Tuning an antibody against a plasmid maintenance antidote protein

The target, a plasmid maintenance system antidote protein from Alphaproteobacteria: MIWNSSIDDERRNVTGHPGEALADELAARNVSVASLSQATRLTISQLIDIIHGYRPINTDTALRLAGFFGSSARFWLDRQAAYDRTVRRDV

The starting antibody Fv: VH: EVQLVESGGGLVQPGGSLRLSCAASGFTFSYYEIHWVRQAPGKGLEWVASIYAKKGTTSYADSVKGRFTISADTSKNTAYLQMNSLRAEDTAVYYCARAPPFFLFDESTGIGVTFTYWGQGTLVTVSS VL: DIQMTQSPSSLSASVGDRVTITCRASQSSSLGVAWYQQKPGKAPKLLIYSDDRLQSGVPSRFSGSRSGTDFTLTISSLQPEDFATYYCQQGDSDSVTFGQGTKVEIK

Co-folded model of the target and the binder:
């Protein structure tokens, strides 16, 4: 996960799985996983696995999340890339 | 990184009171549920209470209702467990744990409350 | 509240053995079961969420399943570091229930 402090102070520079950022956005907007699933056509299973850090955010997922949240897909992909670098270094 | 640190445990007589703290860091405190889970010596895990600070929602196990109060100070990223009218059976290590708010995961998702992050625990001993 | 009855309360096994731990809910629920590992003097660690989903960083020898109100944690090939007590857990924000625990001892 990559956080950027320039747009929203609550999303500043915390490195961890991008699923943490997804959970943050859902909590901030009072949106359930079921509602997000319906709106994005991502399965509930995919979204839960992302939130728990099991499933990466790929390009298709990032585009669908960006469409729903009104953000760029790059936000999600950058956070995934940062997480991937962290995990690879630890392995 | 997410961290939870409990403090405030100690020895107290039956009928006494004690306040536990759970200091949180590495996440937006009000967006998550904080739970207290206790473990009596040599026994299993027992859920105690929860708070969702963003909405001020609290819940309690039947065994502690009316005696324990969970609260939070979001400006300090800290949850509290005020324990009154303590009994010998309240003797336990008290853990705080973090879960995503259940609102995100309801029966339609098949996910219940899940505790990904835990503190180290603080020991409360209620004894004469 | 749903009660979770866990069995066995303890077991002994050798490195390499397949180990199975069962948890039974007192009532039907659509909520998934989580499984935790706890080593002496440490906080519990999440292994499995939503019945059968492996938490990030947990070895693939751990797996979970559901059949009705029966839930199973399986360790396909027991390792020395798997000596611990295991707990099942189910619930929502208003009511969380743990099983009684299963202590796994290495022969």
């Amino acid at each position: 996960m990559i956080w950027n402090s320039s747009i929203d102070d609550e999303r500043r520079n915390v490195t961890g799985h991008p699923g943490e950022a997804l959970a943050d956005e859902l909590a901030a907007r009072n949106v359930s996983v079921a509602s997000l699933s319906q709106a994005t056509r991502l399965t509930i299973s995919q979204l839960i696995d992302i939130i728990h850090g099991y499933r990466p955010i790929n390009t298709d997922t990032a585009l669908r999340l960006a469409g729903f949240f009104g953000s760029s897909a790059r936000f999600w992909l950058d956070r995934q890339a940062a997480y991937d670098r962290t995990v690879r270094r630890d392995v | 990184e997410v961290q939870l640190v409990e403090s405030g445990g100690g020895l107290v007589q039956p009928g006494g009171s004690l306040r536990l703290s759970c200091a949180a860091s590495g996440f937006t405190f009000s967006y998550y549920e904080i739970h207290w889970v206790r473990q009596a010596p040599g026994k299993g895990l027992e859920w105690v209470a929860s708070i969702y600070a963003k909405k001020g929602t609290t819940s309690y196990a039947d065994s502690v209702k009316g005696r324990f109060t969970i609260s939070a100070d979001t400006s300090k990223n800290t949850a509290y467990l005020q324990m009154n009218s303590l009994r010998a059976e309240d003797t336990a290590v008290y853990y705080c744990a973090r879960a995503p708010p259940f609102f995100l995961f309801d029966e339609s998702t098949g996910i219940g409350v899940t505790f990904t992050y835990w503190g180290q625990g603080t020991l409360v001993t209620v004894s004469s | 509240d749903i009660q979770m009855t866990q069995s066995p309360s303890s077991l002994s096994a050798s490195v390499g053995d397949r180990v199975t731990i069962t948890c039974r809910a007192s009532q039907s629920s659509s909520l998934g079961v989580a499984w935790y590992q706890q080593k002496p003097g440490k906080a519990p660690k999440l292994l499995i969420y939503s019945d059968d989903r492996l938490q990030s960083g947990v070895p693939s020898r751990f797996s979970g399943s559901r059949s009705g109100t029966d839930f199973t944690l399986t360790i396909s090939s027991l390792q020395p570091e798997d000596f611990a007590t295991y707990y099942c857990q189910q619930g929502d924000s208003d009511s969380v229930t743990f099983g009684q625990g299963t202590k796994v001892e290495i022969k």

The site is mostly helical. It combines acidic residues (Glu20, Asp24, Asp49) with a nonpolar surface (Ala23, Leu26, Ala27, Ala28, Val33, Ile48, Ile51), bordered by His52 and a loop carrying Tyr54. Antibody residues are marked HC for heavy chain or LC for light chain, and unmarked residues belong to the target. Numbering runs sequentially along each chain.

Every structure and outcome here is a computer prediction, and none was measured in the lab. Each round is compared with the working design, the best one so far.

Round 1. HC P100F replaces a CDR-H3 proline that has no steady contact with the target. Would you keep this swap or drop it? Result: keep it, as predicted binding improves greatly. HC Phe100 settles against Ala23, Ile51 and His52. The ring probably covers nonpolar surface that proline left unused, outweighing the hydrogen bonds lost elsewhere. This becomes the working design.

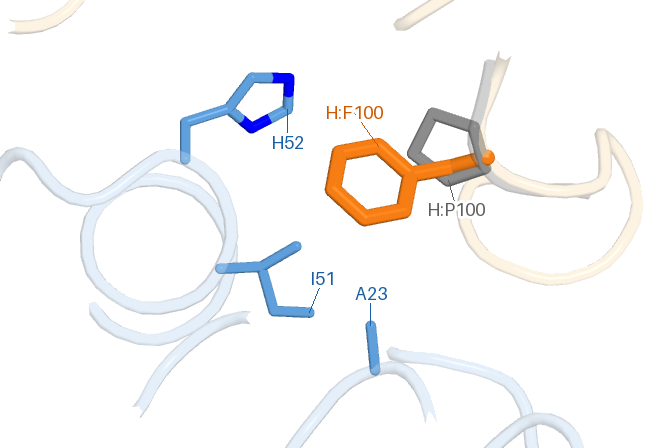
HC P100F beside target Ala23, Ile51 and His52, with the old side chain gray, the new one orange and target residues blue. Each close-up shows one of several predicted models, with close polar atoms joined by dashes; the description keeps to bonds found in a majority of the models.

Round 2. HC Y31N+F100Y+F102W changes three rings. In CDR-H1, HC Tyr31 lies against Asp24, Ala27 and Ala28. HC Phe100 holds its new spot, and HC Phe102 has no steady partner. Does the trio make the antibody stickier? Result: no, it is predicted to be far less sticky. HC Asn31 reaches only Ala27, HC Tyr100 adds a hydrogen bond to the Ile51 backbone, and HC Trp102 finds no partner. Lost coverage at HC position 31 or the cost of burying a hydroxyl could be responsible, but the swaps cannot be separated.

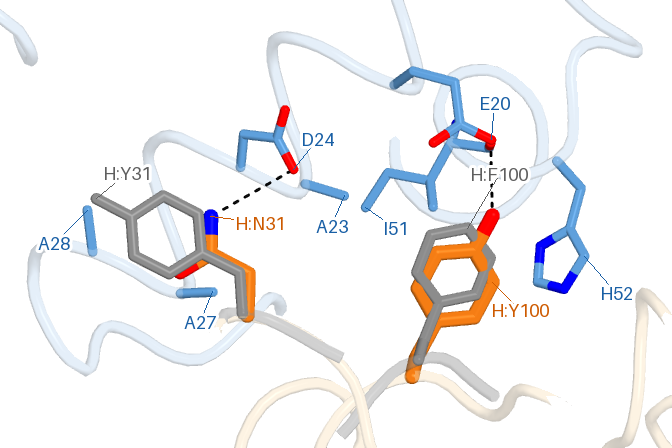
HC F100Y+Y31N with target Glu20, Ala23, Asp24, Ala27, Ala28, Ile51 and His52.

Round 3. HC L104N alters a CDR-H3 leucine that rests on Leu26 and forms a backbone-to-backbone hydrogen bond with Val33. Does it weaken or strengthen the association? Result: it weakens it sharply in the model. HC Asn104 only grazes Ser32, the backbone bond disappears and the antibody shifts. Leucine's nonpolar side chain likely holds the loop where that bond can form.

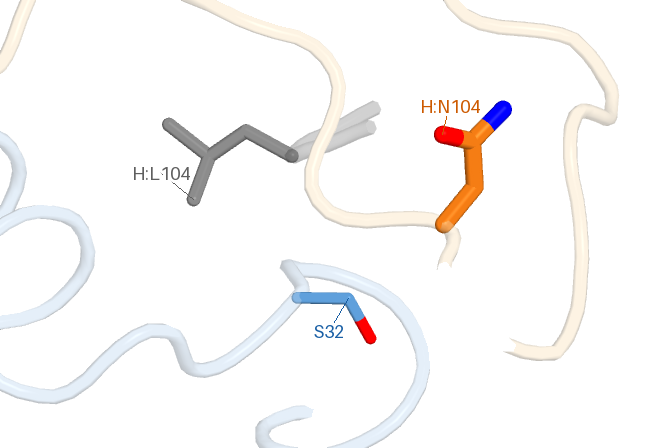
HC L104N near target Ser32, with the old binder laid onto the new pose.

Round 4. HC Y31R puts a positive charge where tyrosine covers Asp24, Ala27 and Ala28. Does this variant lose affinity? Result: yes, predicted affinity falls steeply. HC Arg31 touches the same residues and even hydrogen-bonds to the Asp24 backbone, so the contacts alone do not explain the loss. It forms no salt bridge, and a charged group may sit poorly beside the alanines.

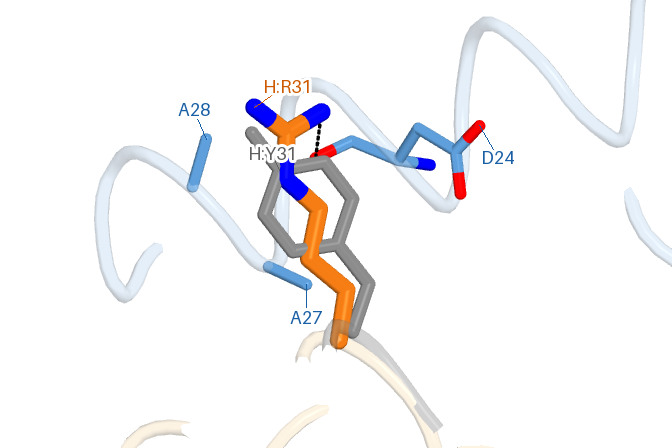
HC Y31R with target Asp24, Ala27 and Ala28, the old binder laid onto the new pose.

Round 5. HC F103G+Y117I comes with LC Y49I. HC Phe103 leans on Asn30 and Val31, HC Tyr117 brushes Glu20, and the framework residue LC Tyr49 meets His52. Keep the set or drop it? Result: drop it, since computed binding suffers. HC Gly103 just skims Ser32 and HC Ile117 has no steady contact, while LC Ile49 still meets His52. Glycine may loosen the loop as well as giving up contact, though no single swap can be blamed.

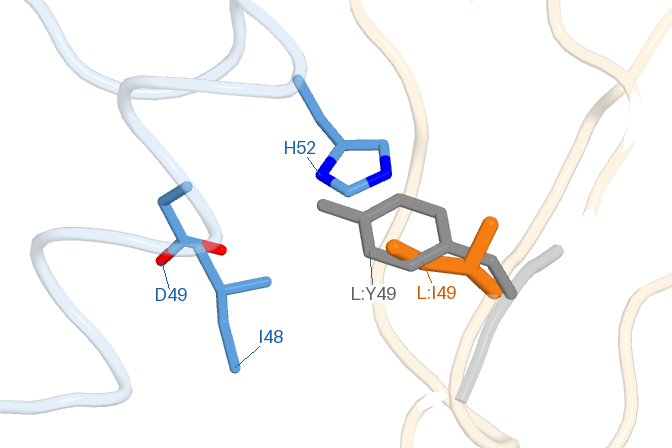
LC Y49I with target Ile48, Asp49 and His52.

Round 6. HC F100L trades the ring spanning Ala23, Ile51 and His52 for a smaller nonpolar group. Is the antibody stickier? Result: no, the model makes it much less sticky. HC Leu100 holds on to Ile51 alone. Being hydrophobic seems insufficient here, and the breadth of the ring probably matters.

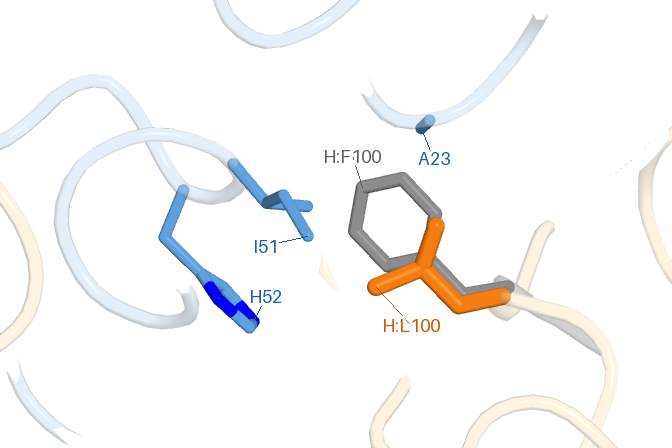
HC F100L with target Ala23, Ile51 and His52.

Round 7. HC S108W enlarges a CDR-H3 serine that lightly touches Ala34 and Ile44. Does the association weaken or strengthen? Result: neither, by the prediction, so the working design stays. HC Trp108 does lie against Ile44, but this may be an exposed edge where extra contact earns little.

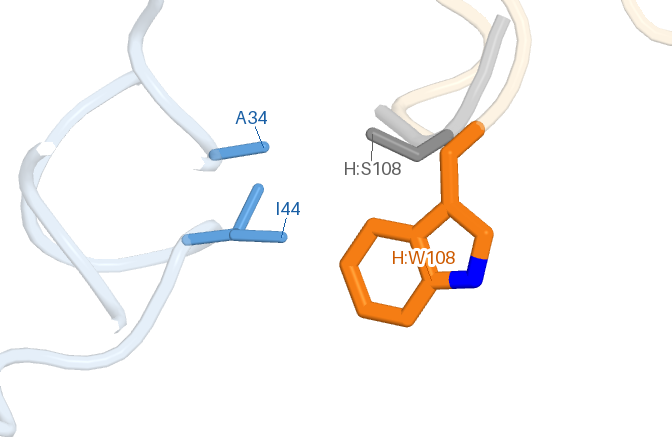
HC S108W with target Ala34 and Ile44.

Round 8. HC F105R replaces a CDR-H3 ring nestled among Val33, Ile48, Ile51 and His52. Is affinity lost? Result: yes, the predicted loss is large. The model cannot place this variant reliably, so its contacts are unknown. A charge would plausibly be costly to bury in such a greasy patch.

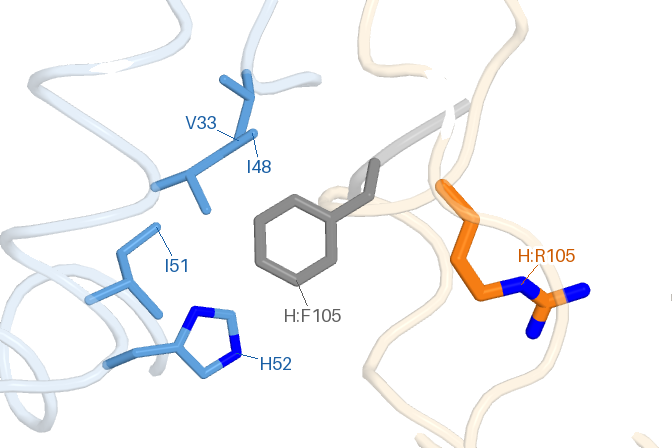
HC F105R with target Val33, Ile48, Ile51 and His52.

Round 9. LC L54V shortens a CDR-L2 leucine that only brushes the target's Tyr54. Would you keep it or drop it? Result: either way, since predicted binding hardly moves, and the working design retains leucine. LC Val54 makes the same faint contact, suggesting that neither side chain contributes much.

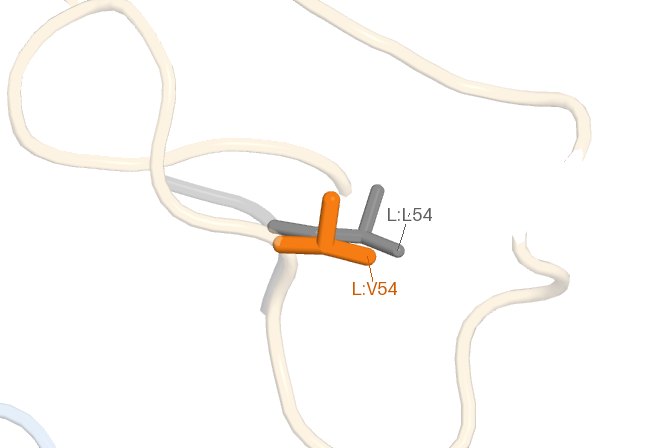
LC L54V, with no target residue close enough to be drawn.

Round 10. HC F100I joins LC Y49N+R53Y. HC Phe100 spans Ala23, Ile51 and His52, and LC Tyr49 touches His52. LC Arg53 forms a salt bridge with Asp49, hydrogen-bonds to Ser45 and lies along Ile48. Does this combination make the antibody stickier? Result: no, it is expected to be far less sticky. The pose shifts, leaving HC Ile100 and LC Asn49 with only glancing contacts. LC Tyr53 gains contact with His52 and Tyr54, but offers Asp49 just a neutral hydrogen bond. Losing the HC Phe100 ring is a likely cost, as in round 6, and losing the salt bridge may add to it.

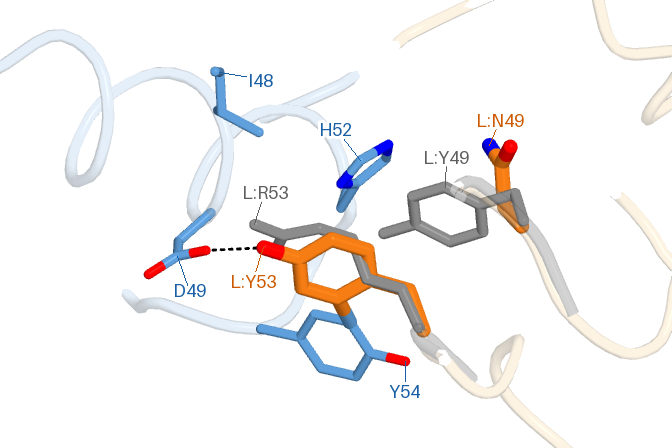
LC R53Y+Y49N with target Ile48, Asp49, His52 and Tyr54, the old binder laid onto the new pose.

Round 11. LC Y49N now comes alone, replacing the tyrosine that rests on His52. Does it weaken or strengthen the association? Result: it strengthens it in the model, and joins the working design. LC Asn49 makes only light contact with His52 and Tyr54. However, the pose shifts so that LC Arg53 lies against Tyr54 and LC Gln55 hydrogen-bonds to it, while the bond to Ser45 goes. The smaller residue may let its neighbors settle better. Round 10's loss therefore probably involved its other swaps.

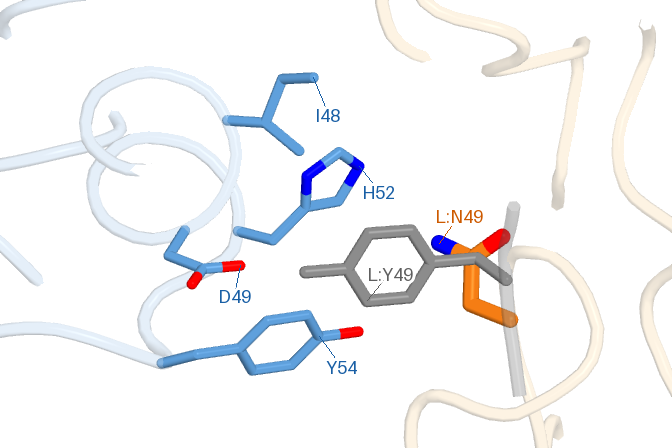
LC Y49N with target Ile48, Asp49, His52 and Tyr54.

Round 12. In HC T28S+F100V+F103Y, the outgoing threonine grazes Asp24, HC Phe100 covers Ala23, Ile51 and His52, and HC Phe103 now touches Ala27 and Asn30. Does the variant lose affinity? Result: yes, predicted affinity drops heavily. No trustworthy pose emerges. Shrinking HC Phe100 is the natural suspect given round 6, though the other swaps may contribute.

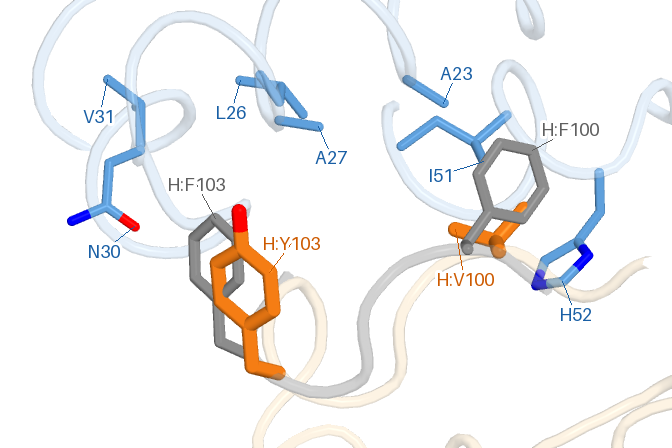
HC F103Y+F100V with target Ala23, Leu26, Ala27, Asn30, Val31, Ile51 and His52.

Round 13. HC Y31L puts leucine in place of the ring over Asp24, Ala27 and Ala28. Keep or drop? Result: either way, as computed binding is about the same, and the working design is unchanged. HC Leu31 preserves all of those contacts. Alongside round 4, this suggests that the position needs uncharged bulk but can do without a ring.

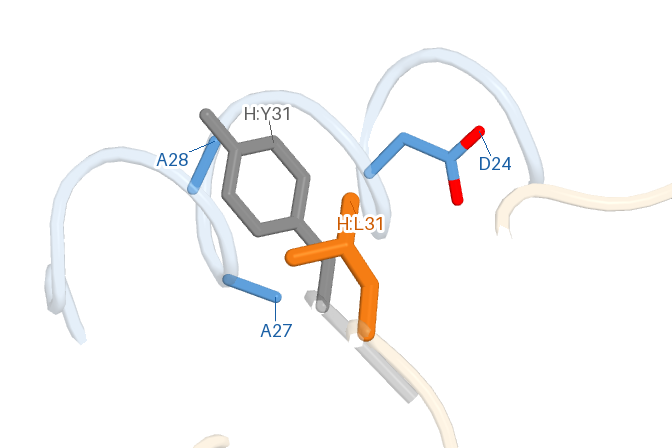
HC Y31L with target Asp24, Ala27 and Ala28.

Round 14. HC Y31L+Y32R+F103L repeats that swap with two more. HC Tyr32 touches Glu20 and hydrogen-bonds to Asp24, while HC Phe103 lies on Ala27 and Asn30. Is the antibody stickier? Result: yes, it is predicted to be stickier, and all three swaps are carried forward. HC Arg32 forms salt bridges with Glu20 and Asp24, plus a hydrogen bond to the Glu20 backbone. HC Leu31 keeps the tyrosine's contacts, HC Leu103 merely skims Ser32, and HC Thr28 gains a hydrogen bond to Asp24. Since HC Y31L was neutral alone, the charge pairing is an appealing explanation, but HC Y32R was never tested by itself.

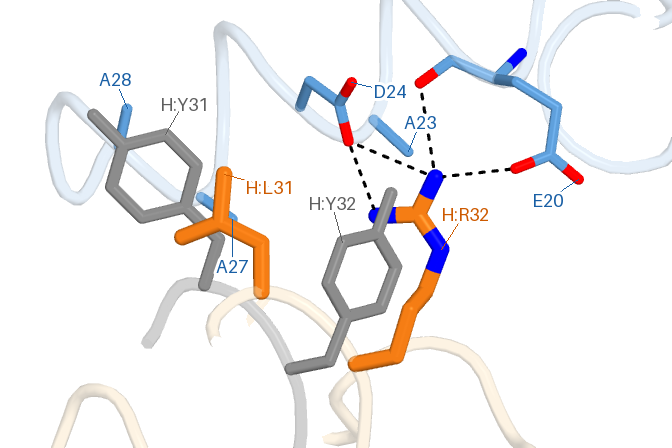
HC Y31L+Y32R with target Glu20, Ala23, Asp24, Ala27 and Ala28.

Round 15. HC T28V+F105N+D106E changes the threonine bonded to Asp24, the ring on Val33, Ile48 and Ile51, and an aspartate resting on Ala34. Does the association weaken or strengthen? Result: it weakens greatly in the prediction. HC Val28 touches Asp24 but cannot supply the hydrogen bond. HC Asn105 scarcely reaches Ile48, and HC Glu106 only brushes Ser32 and Ala34. Uncovering the nonpolar patch would fit round 8, although all three swaps may share the cost.

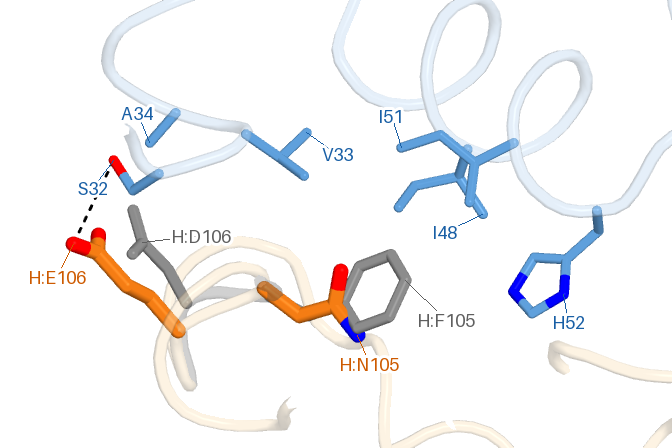
HC F105N+D106E with target Ser32, Val33, Ala34, Ile48, Ile51 and His52.

The best design overall comes from round 14 and carries HC Y31L+Y32R+P100F+F103L with LC Y49N. It is predicted to bind far better than the start, and its interface is modelled with confidence.

The final sequence: VH: EVQLVESGGGLVQPGGSLRLSCAASGFTFSLREIHWVRQAPGKGLEWVASIYAKKGTTSYADSVKGRFTISADTSKNTAYLQMNSLRAEDTAVYYCARAFPFLLFDESTGIGVTFTYWGQGTLVTVSS VL: DIQMTQSPSSLSASVGDRVTITCRASQSSSLGVAWYQQKPGKAPKLLINSDDRLQSGVPSRFSGSRSGTDFTLTISSLQPEDFATYYCQQGDSDSVTFGQGTKVEIK

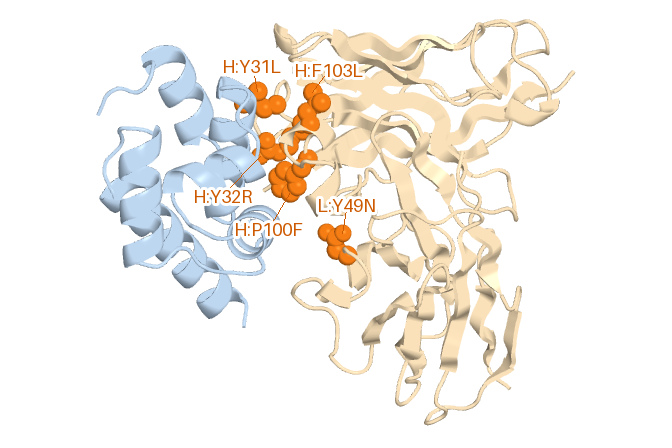
The whole final complex, with the target pale blue, the binder pale orange and side chains that differ from the start as orange spheres.

So what does this target want? The predictions favor a nonpolar core supplied by CDR-H3. HC Phe100 spans Ala23, Ile51 and His52, HC Phe105 covers Val33, Ile48 and Ile51, and HC Leu104 sits on Leu26 with its backbone bonded to Val33. Every variant that replaced one of these fared far worse.

Around that core, the predictions favor positive charges that can pair with the target's acids: HC Arg32 with Glu20 and Asp24, HC Arg98 with Glu20, and LC Arg53 with Asp49. HC position 31 suits leucine or tyrosine over Ala27 and Ala28. LC position 49 suits a small polar asparagine, which hydrogen-bonds to Tyr54 in the final model.

They argue against shrinking HC Phe100, putting polar or charged side chains on the nonpolar core, and adding arginine at HC position 31 just because an acid is nearby. The swaps tried at the margins, HC position 108 and LC position 54, make little predicted difference.